A two-helix minibinder against a cyanobacterial rhodanese domain

The target was a rhodanese domain-containing protein from Cyanophyceae: MTNNLFSSISHHQPSIEAESDVHVIKSRLEWGEPAFTILDVRDRSIYNEGHIMGAMSMPIDGLADRAGSSLDHKRDIYVYGMNEEQTTQAAQTLRSAGFFNVSKIKGGFGAWKAIGGATEGIIEALTLPGADDYNVVSRIQNHLEHQQK

The starting design was a minibinder of 66 residues: MTPREELELLRKESLELRRANNRDAALVFDPDEEPTPEAKAEFEALRKLQERLEKRWDEVWEEINQ

In silico complex, binder last:
Amino acid sequence: MTNNLFSSISHHQPSIEAESDVHVIKSRLEWGEPAFTILDVRDRSIYNEGHIMGAMSMPIDGLADRAGSSLDHKRDIYVYGMNEEQTTQAAQTLRSAGFFNVSKIKGGFGAWKAIGGATEGIIEALTLPGADDYNVVSRIQNHLEHQQK
Amino acid sequence: MTPREELELLRKESLELRRANNRDAALVFDPDEEPTPEAKAEFEALRKLQERLEKRWDEVWEEINQ
Repeated sequence: MTNNLFSSISHHQPSIEAESDVHVIKSRLEWGEPAFTILDVRDRSIYNEGHIMGAMSMPIDGLADRAGSSLDHKRDIYVYGMNEEQTTQAAQTLRSAGFFNVSKIKGGFGAWKAIGGATEGIIEALTLPGADDYNVVSRIQNHLEHQQK
Repeated sequence: MTPREELELLRKESLELRRANNRDAALVFDPDEEPTPEAKAEFEALRKLQERLEKRWDEVWEEINQ
């Protein structure tokens, strides 16, 4: 019974692997899944030049404290650095800080670009907030507040 | 709004909110500059909004799949 119950309760995707192919991340982004985070632990200047669409900049220095204060420890986290060594260090840092679901992105930003994954860069990040940016938060809040009469 | 219509709305909102969170995170986690109290507060507010959206996504998904 408990084994069947765990299968039913888990009606989640299998636990994320310790390392993930870029197609896994691309699929989750395309489905619009909200409950995962992509961490770019490269230097901020390199992140600004180009990064995986939707990736959050969190440079490796101080990573454990910043992630711990910002992200739920049960959140699915996909992490990539400048190279395999930095990516491994980042994953180990996060796991040691108590994050349960950490996965390295195999091949990092390079592999992402090779499969045609969408990217963002400094031009997108420096666009001044317009009325539409402020309206995004209000629209979402209004939607969530008016759910279920 | 039907659960399927709401899931599609949540999909679009998730993408929009991810962009907002990433912009604020880049400001808050800049190793060369201390974030302002306003930037920290905005980042925290967006994080809480993200949590509410994720909860709603799970609720709607469950409604569709029973």

The site included a target loop around Gly32 and Pro34, a surface running from Arg44 past Met56 to Ser70, and a helix bearing Ile140, His143 and Leu144. Both binder helices lay against these regions. All structures and outcomes were computed, so the effects on binding, however reasonable, remain unmeasured predictions. Each trial mutated the best design so far, called the parent, and was compared with it.

The first trial combined S14Y and F29S in the first helix, and predicted binding was greatly reduced. Binder Ser14 had hydrogen-bonded to the backbone of target Gly32 and rested on Pro34, while binder Phe29 had covered target Met58, Arg66 and Ser70. The variant could not be placed reliably on the target. Crowding at position 14 or lost aromatic surface at 29 could each have been responsible.

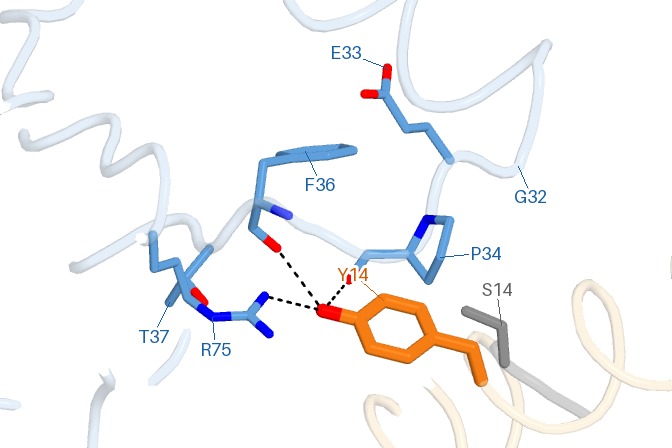
S14Y near target Gly32, Pro34 and Phe36, with the old side chain in gray, the new one in orange and target residues in blue. These views use one predicted model apiece and draw its polar contacts as dashes; some don't hold up in repeat predictions, and the text doesn't count them.

With E54D, in the second helix, predicted binding was essentially unchanged. Binder Glu54 had touched target Pro34 and Ala35 and formed a salt bridge with Arg75. The shorter aspartate gave up only Pro34, suggesting that this contact mattered little while the charge pair survived.

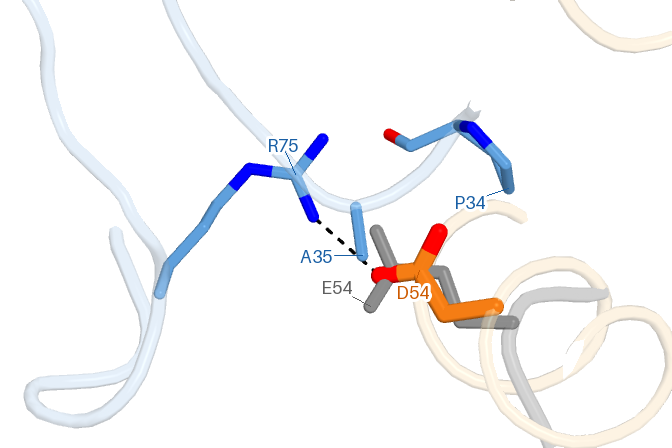
E54D beside target Pro34, Ala35 and Arg75.

The charge reversal R19E, in the first helix, was computed to be about neutral. It replaced a salt bridge to target Glu120 with two negative charges close together. Exposed ion pairs often contribute little because water screens them, which may explain the tolerance.

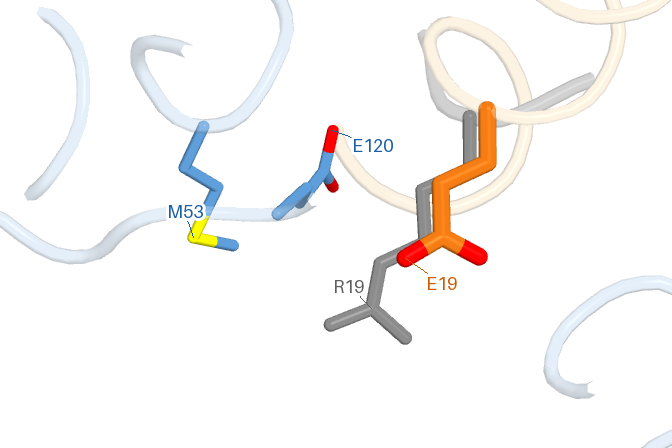
R19E with target Met53 and Glu120.

R23Y performed much like the parent in silico. Binder Arg23, in the first helix, had no persistent partner, whereas tyrosine lay against target Ala125 and Leu126. The added contact brought no evident benefit, and the starting design remained the parent.

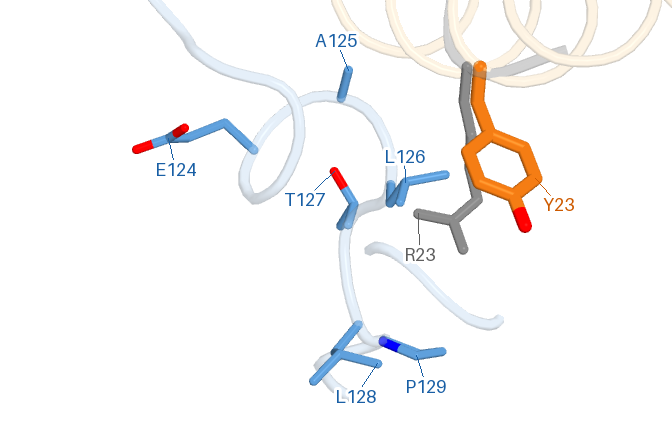
R23Y alongside the target segment containing Ala125 and Leu126.

S14Q made the design far less likely to bind, by the model. As with the earlier tyrosine variant, no dependable binding arrangement emerged, but this time position 14 alone had changed. Glutamine can form hydrogen bonds too, so size was the likely difficulty: serine apparently fitted a close approach to target Gly32 that longer side chains could not.

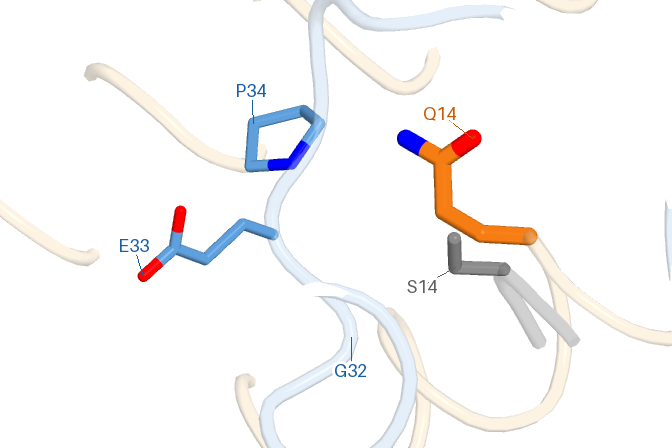
S14Q next to target Gly32, Glu33 and Pro34.

L7F was computed to be favorable. Binder Leu7, early in the first helix, had made no lasting contact, but phenylalanine reached target Trp31. Laying one aromatic ring against another buries nonpolar surface, a plausible source of the gain. This variant became the parent.

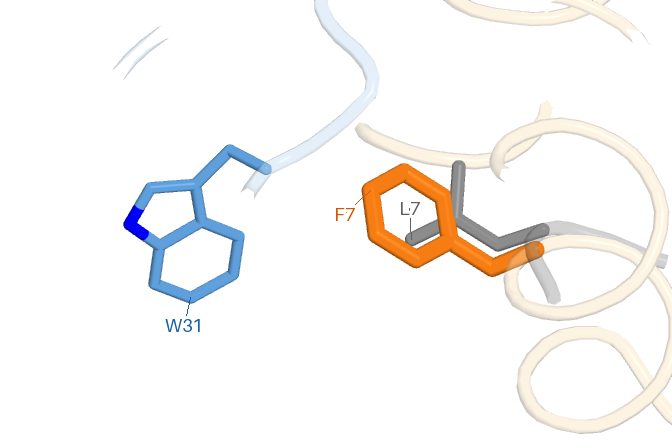
L7F and target Trp31.

M1Y underperformed the new parent in silico. At the binder's N-terminus, methionine and tyrosine alike only grazed target His143 and Gln147, so the contacts offered no explanation.

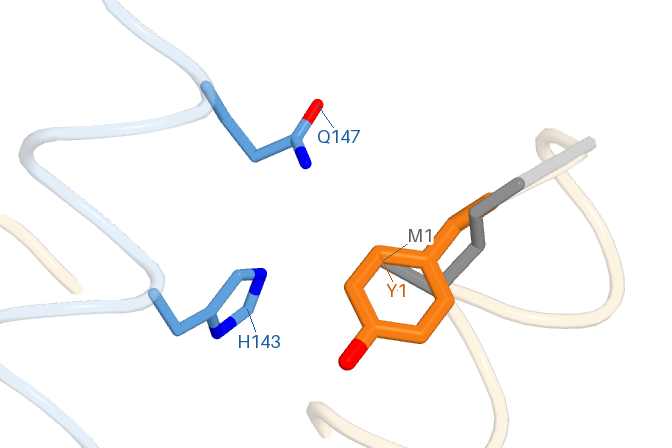
M1Y near target His143 and Gln147.

Predicted binding was reduced by L15I. Leucine in the binder's first helix had packed against target Met53, whereas isoleucine merely brushed Leu29 and Gly32. Binder Leu10 and Glu13 also lost interactions with target His143, and binder Arg11 lost its bond to the Trp31 backbone, although Glu13 gained a salt bridge to target Arg139. Branching nearer the backbone probably fitted less well and shifted the helix.

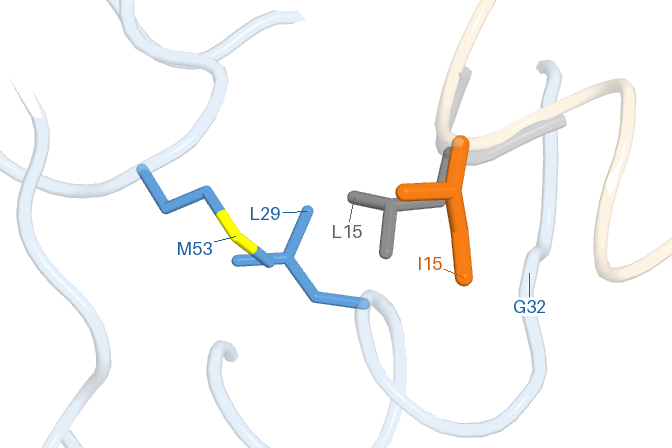
L15I among target Leu29, Gly32 and Met53.

W57Y, in the second helix, was expected to reduce affinity. The binder's tryptophan had spread across target Gly32, Glu33 and Pro34 and hydrogen-bonded to the Gly32 backbone. Tyrosine retained only Pro34. Salt bridges gained elsewhere, to target Arg44 and Arg139, did not compensate. The broad indole and its NH donor seemed better matched to this loop.

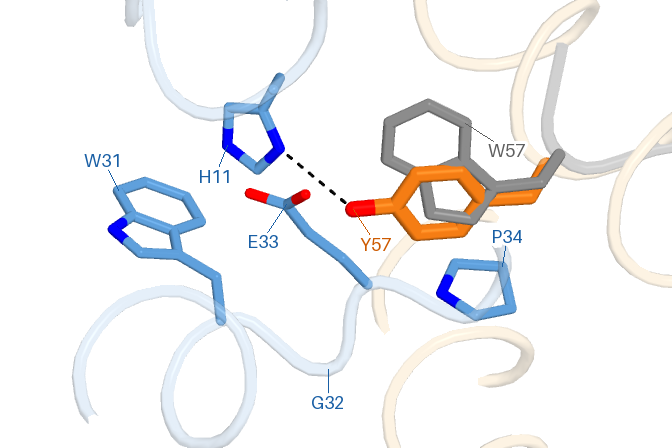
W57Y at the target loop containing Gly32, Glu33 and Pro34.

E13P was computed to be strongly unfavorable. Binder Glu13 had packed on target Ile140 and His143 and hydrogen-bonded to the histidine, while proline kept only Ile140. Farther along, binder Asn22 lost its bond to the backbone of target Ala55. Proline lacks the amide hydrogen that a helix needs, so distortion of the first helix probably added to the local loss.

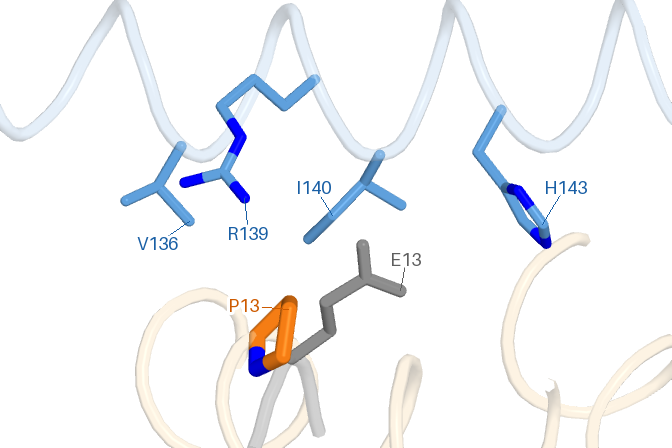
E13P facing target Val136, Arg139, Ile140 and His143.

E13F together with E42M left the design less likely to bind, by the model. Binder Phe13 lay against target Arg139, Ile140 and His143 but could not form the glutamate's hydrogen bond. Position 42, in the second helix, had no regular target partner before or after. Lost polarity at 13 was a plausible cause, though an effect of Met42 on the binder itself could not be excluded.

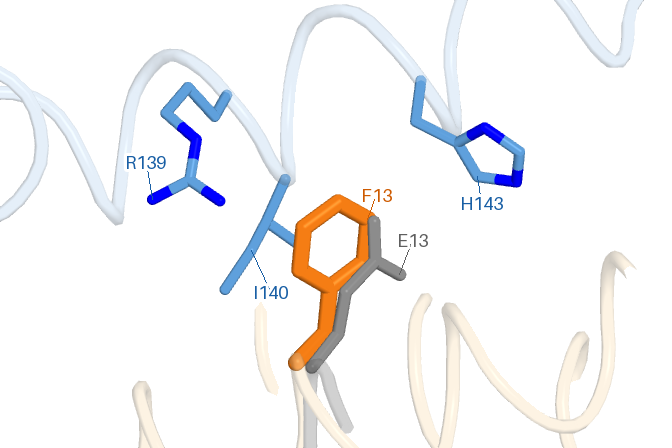
E13F with target Arg139, Ile140 and His143.

R18K underperformed in silico. Arg18, in the middle of the binder's first helix, had packed against target Leu29, Phe36 and Gly54 and bonded to the backbones of Glu33 and Phe36. Lysine bonded to Glu33 and Pro34 instead, lost Leu29 and Gly54, and put its charge near target Arg75. The site appeared to need the flat, multiply donating guanidinium group more than positive charge alone.

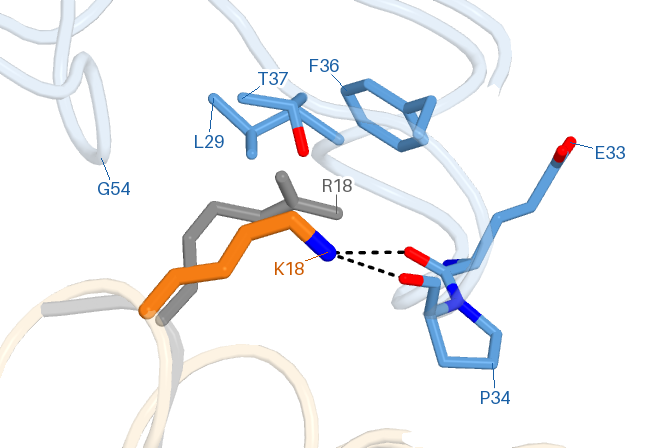
R18K among target Leu29, Glu33, Pro34, Phe36 and Gly54.

A26L, late in the first helix, was expected to enhance affinity. Binder Ala26 had touched target Arg44 and made a backbone hydrogen bond with it. Leucine preserved both interactions and extended to target Tyr47 and Ala125, probably filling nonpolar space that a methyl group left open. The parent now carried L7F and A26L.

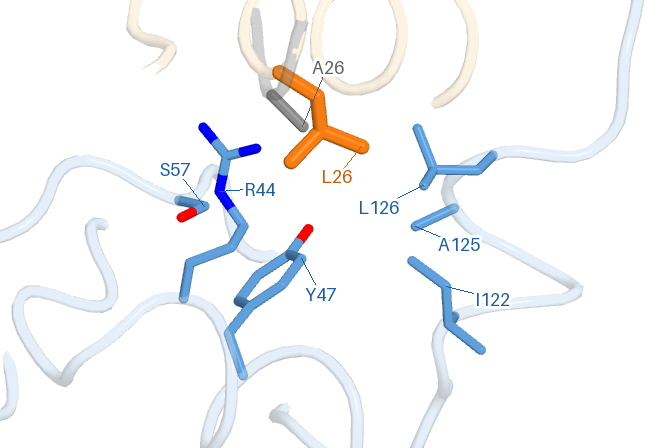
A26L near target Arg44, Tyr47 and Ala125.

Pairing E6Y with L26Y sharply reduced predicted binding. Binder Tyr26 kept the leucine's contacts, added target Asn48 and Leu126, and hydrogen-bonded to Asn48. Near the start of the same helix, Tyr6 bonded to the backbone of target His143 but lost the packing that Glu6 had made on that residue. Binder Arg56 also lost its bond to target Gln147. Bulky rings at both ends may have unseated the helix, but neither mutation was tested alone.

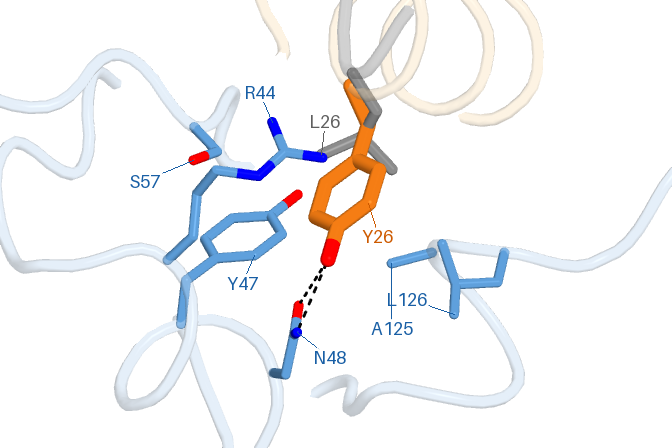
L26Y with target Arg44, Tyr47, Asn48, Ala125 and Leu126.

Q50R and L53F, made together in the second helix, outperformed the parent in silico. Binder Leu53 had touched target Pro34, and phenylalanine bridged from that proline to Ile140. Binder Arg50 gave up the glutamine's hydrogen bond to the Pro34 backbone and sat near the like charge of target Arg75. The added nonpolar packing was the more plausible source of the gain, although the mutations were never separated. Both entered the parent.

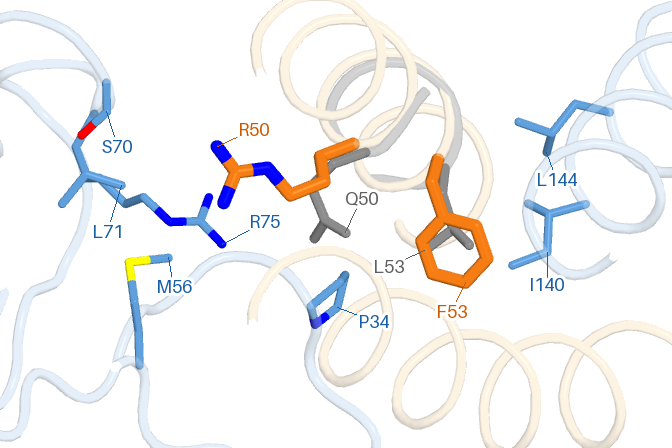
L53F and Q50R near target Pro34, Arg75 and Ile140.

L9S was expected to reduce affinity substantially. Leu9, in the binder's first helix, had packed against target His143, and serine made no sustained contact. Binder Phe29 and Arg56 also drew away from target Ser70 and Gln147, respectively. Leucine probably both covered the histidine ring and stabilized the helix, tasks for which serine is poorly suited.

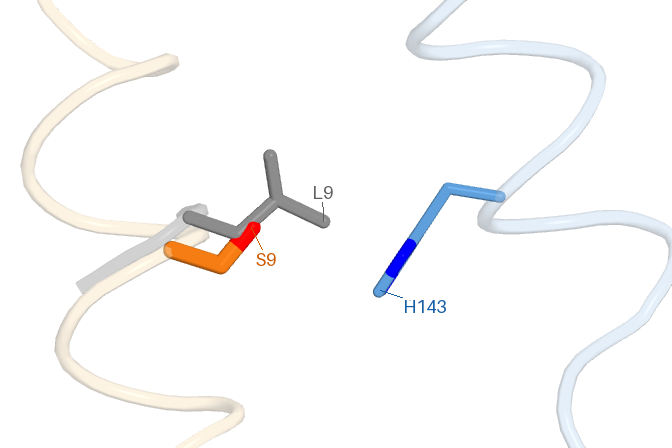
L9S opposite target His143.

With F43V and R47Y in the second helix, the design was much less likely to bind, by the model. Binder Phe43 had packed on target Ser70, which valine no longer reached. Position 47 stayed marginal, with arginine skimming target Ser70 and tyrosine skimming Met56 and Ser70. Binder Phe29 also lost its packing on target Met58 and its backbone bond to Arg44. Removing the ring at 43 may have loosened this end of the binder, but the effects could not be apportioned.

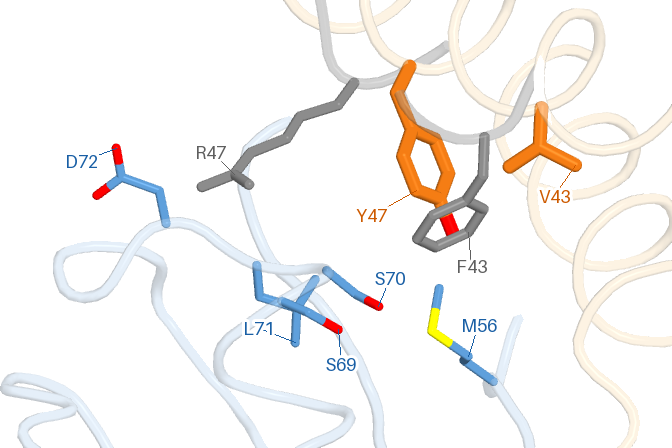
R47Y and F43V near target Met56, Ser70 and Leu71.

The best design carried L7F, A26L, Q50R and L53F, and it far outperformed the starting design in silico, with a confidently modelled interface: MTPREEFELLRKESLELRRANNRDALLVFDPDEEPTPEAKAEFEALRKLRERFEKRWDEVWEEINQ

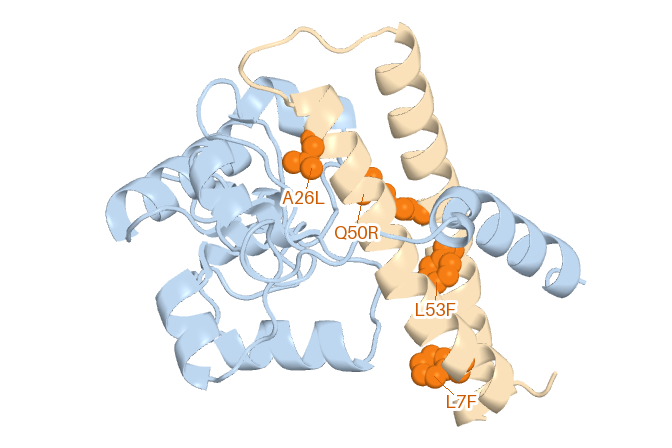
The final complex, with the target in pale blue, the binder in pale orange and side chains differing from the start as orange spheres.

The predictions favored a binder that fitted the target's Gly32 to Phe36 loop closely, with a small serine at binder position 14, arginine at 18 and tryptophan at 57, each hydrogen-bonding to the target backbone. Around this center they favored nonpolar side chains of suitable shape: phenylalanine at 7 against target Trp31, and leucines at 9 against His143, at 15 against Met53 and at 26 against Arg44 and Tyr47. Phenylalanines at 29 and 43 by target Ser70, phenylalanine at 53 between Pro34 and Ile140, and glutamates at 6 and 13 were also supported, though largely through paired mutations.

Charge at binder position 19, acid length at 54 and added packing at 23 made little predicted difference. The changes to avoid, by the model, were bulk at 14, proline within the first helix, tyrosine at the N-terminus, and seemingly conservative replacements at 15, 18 and 57 that kept a residue's general character but altered its fit.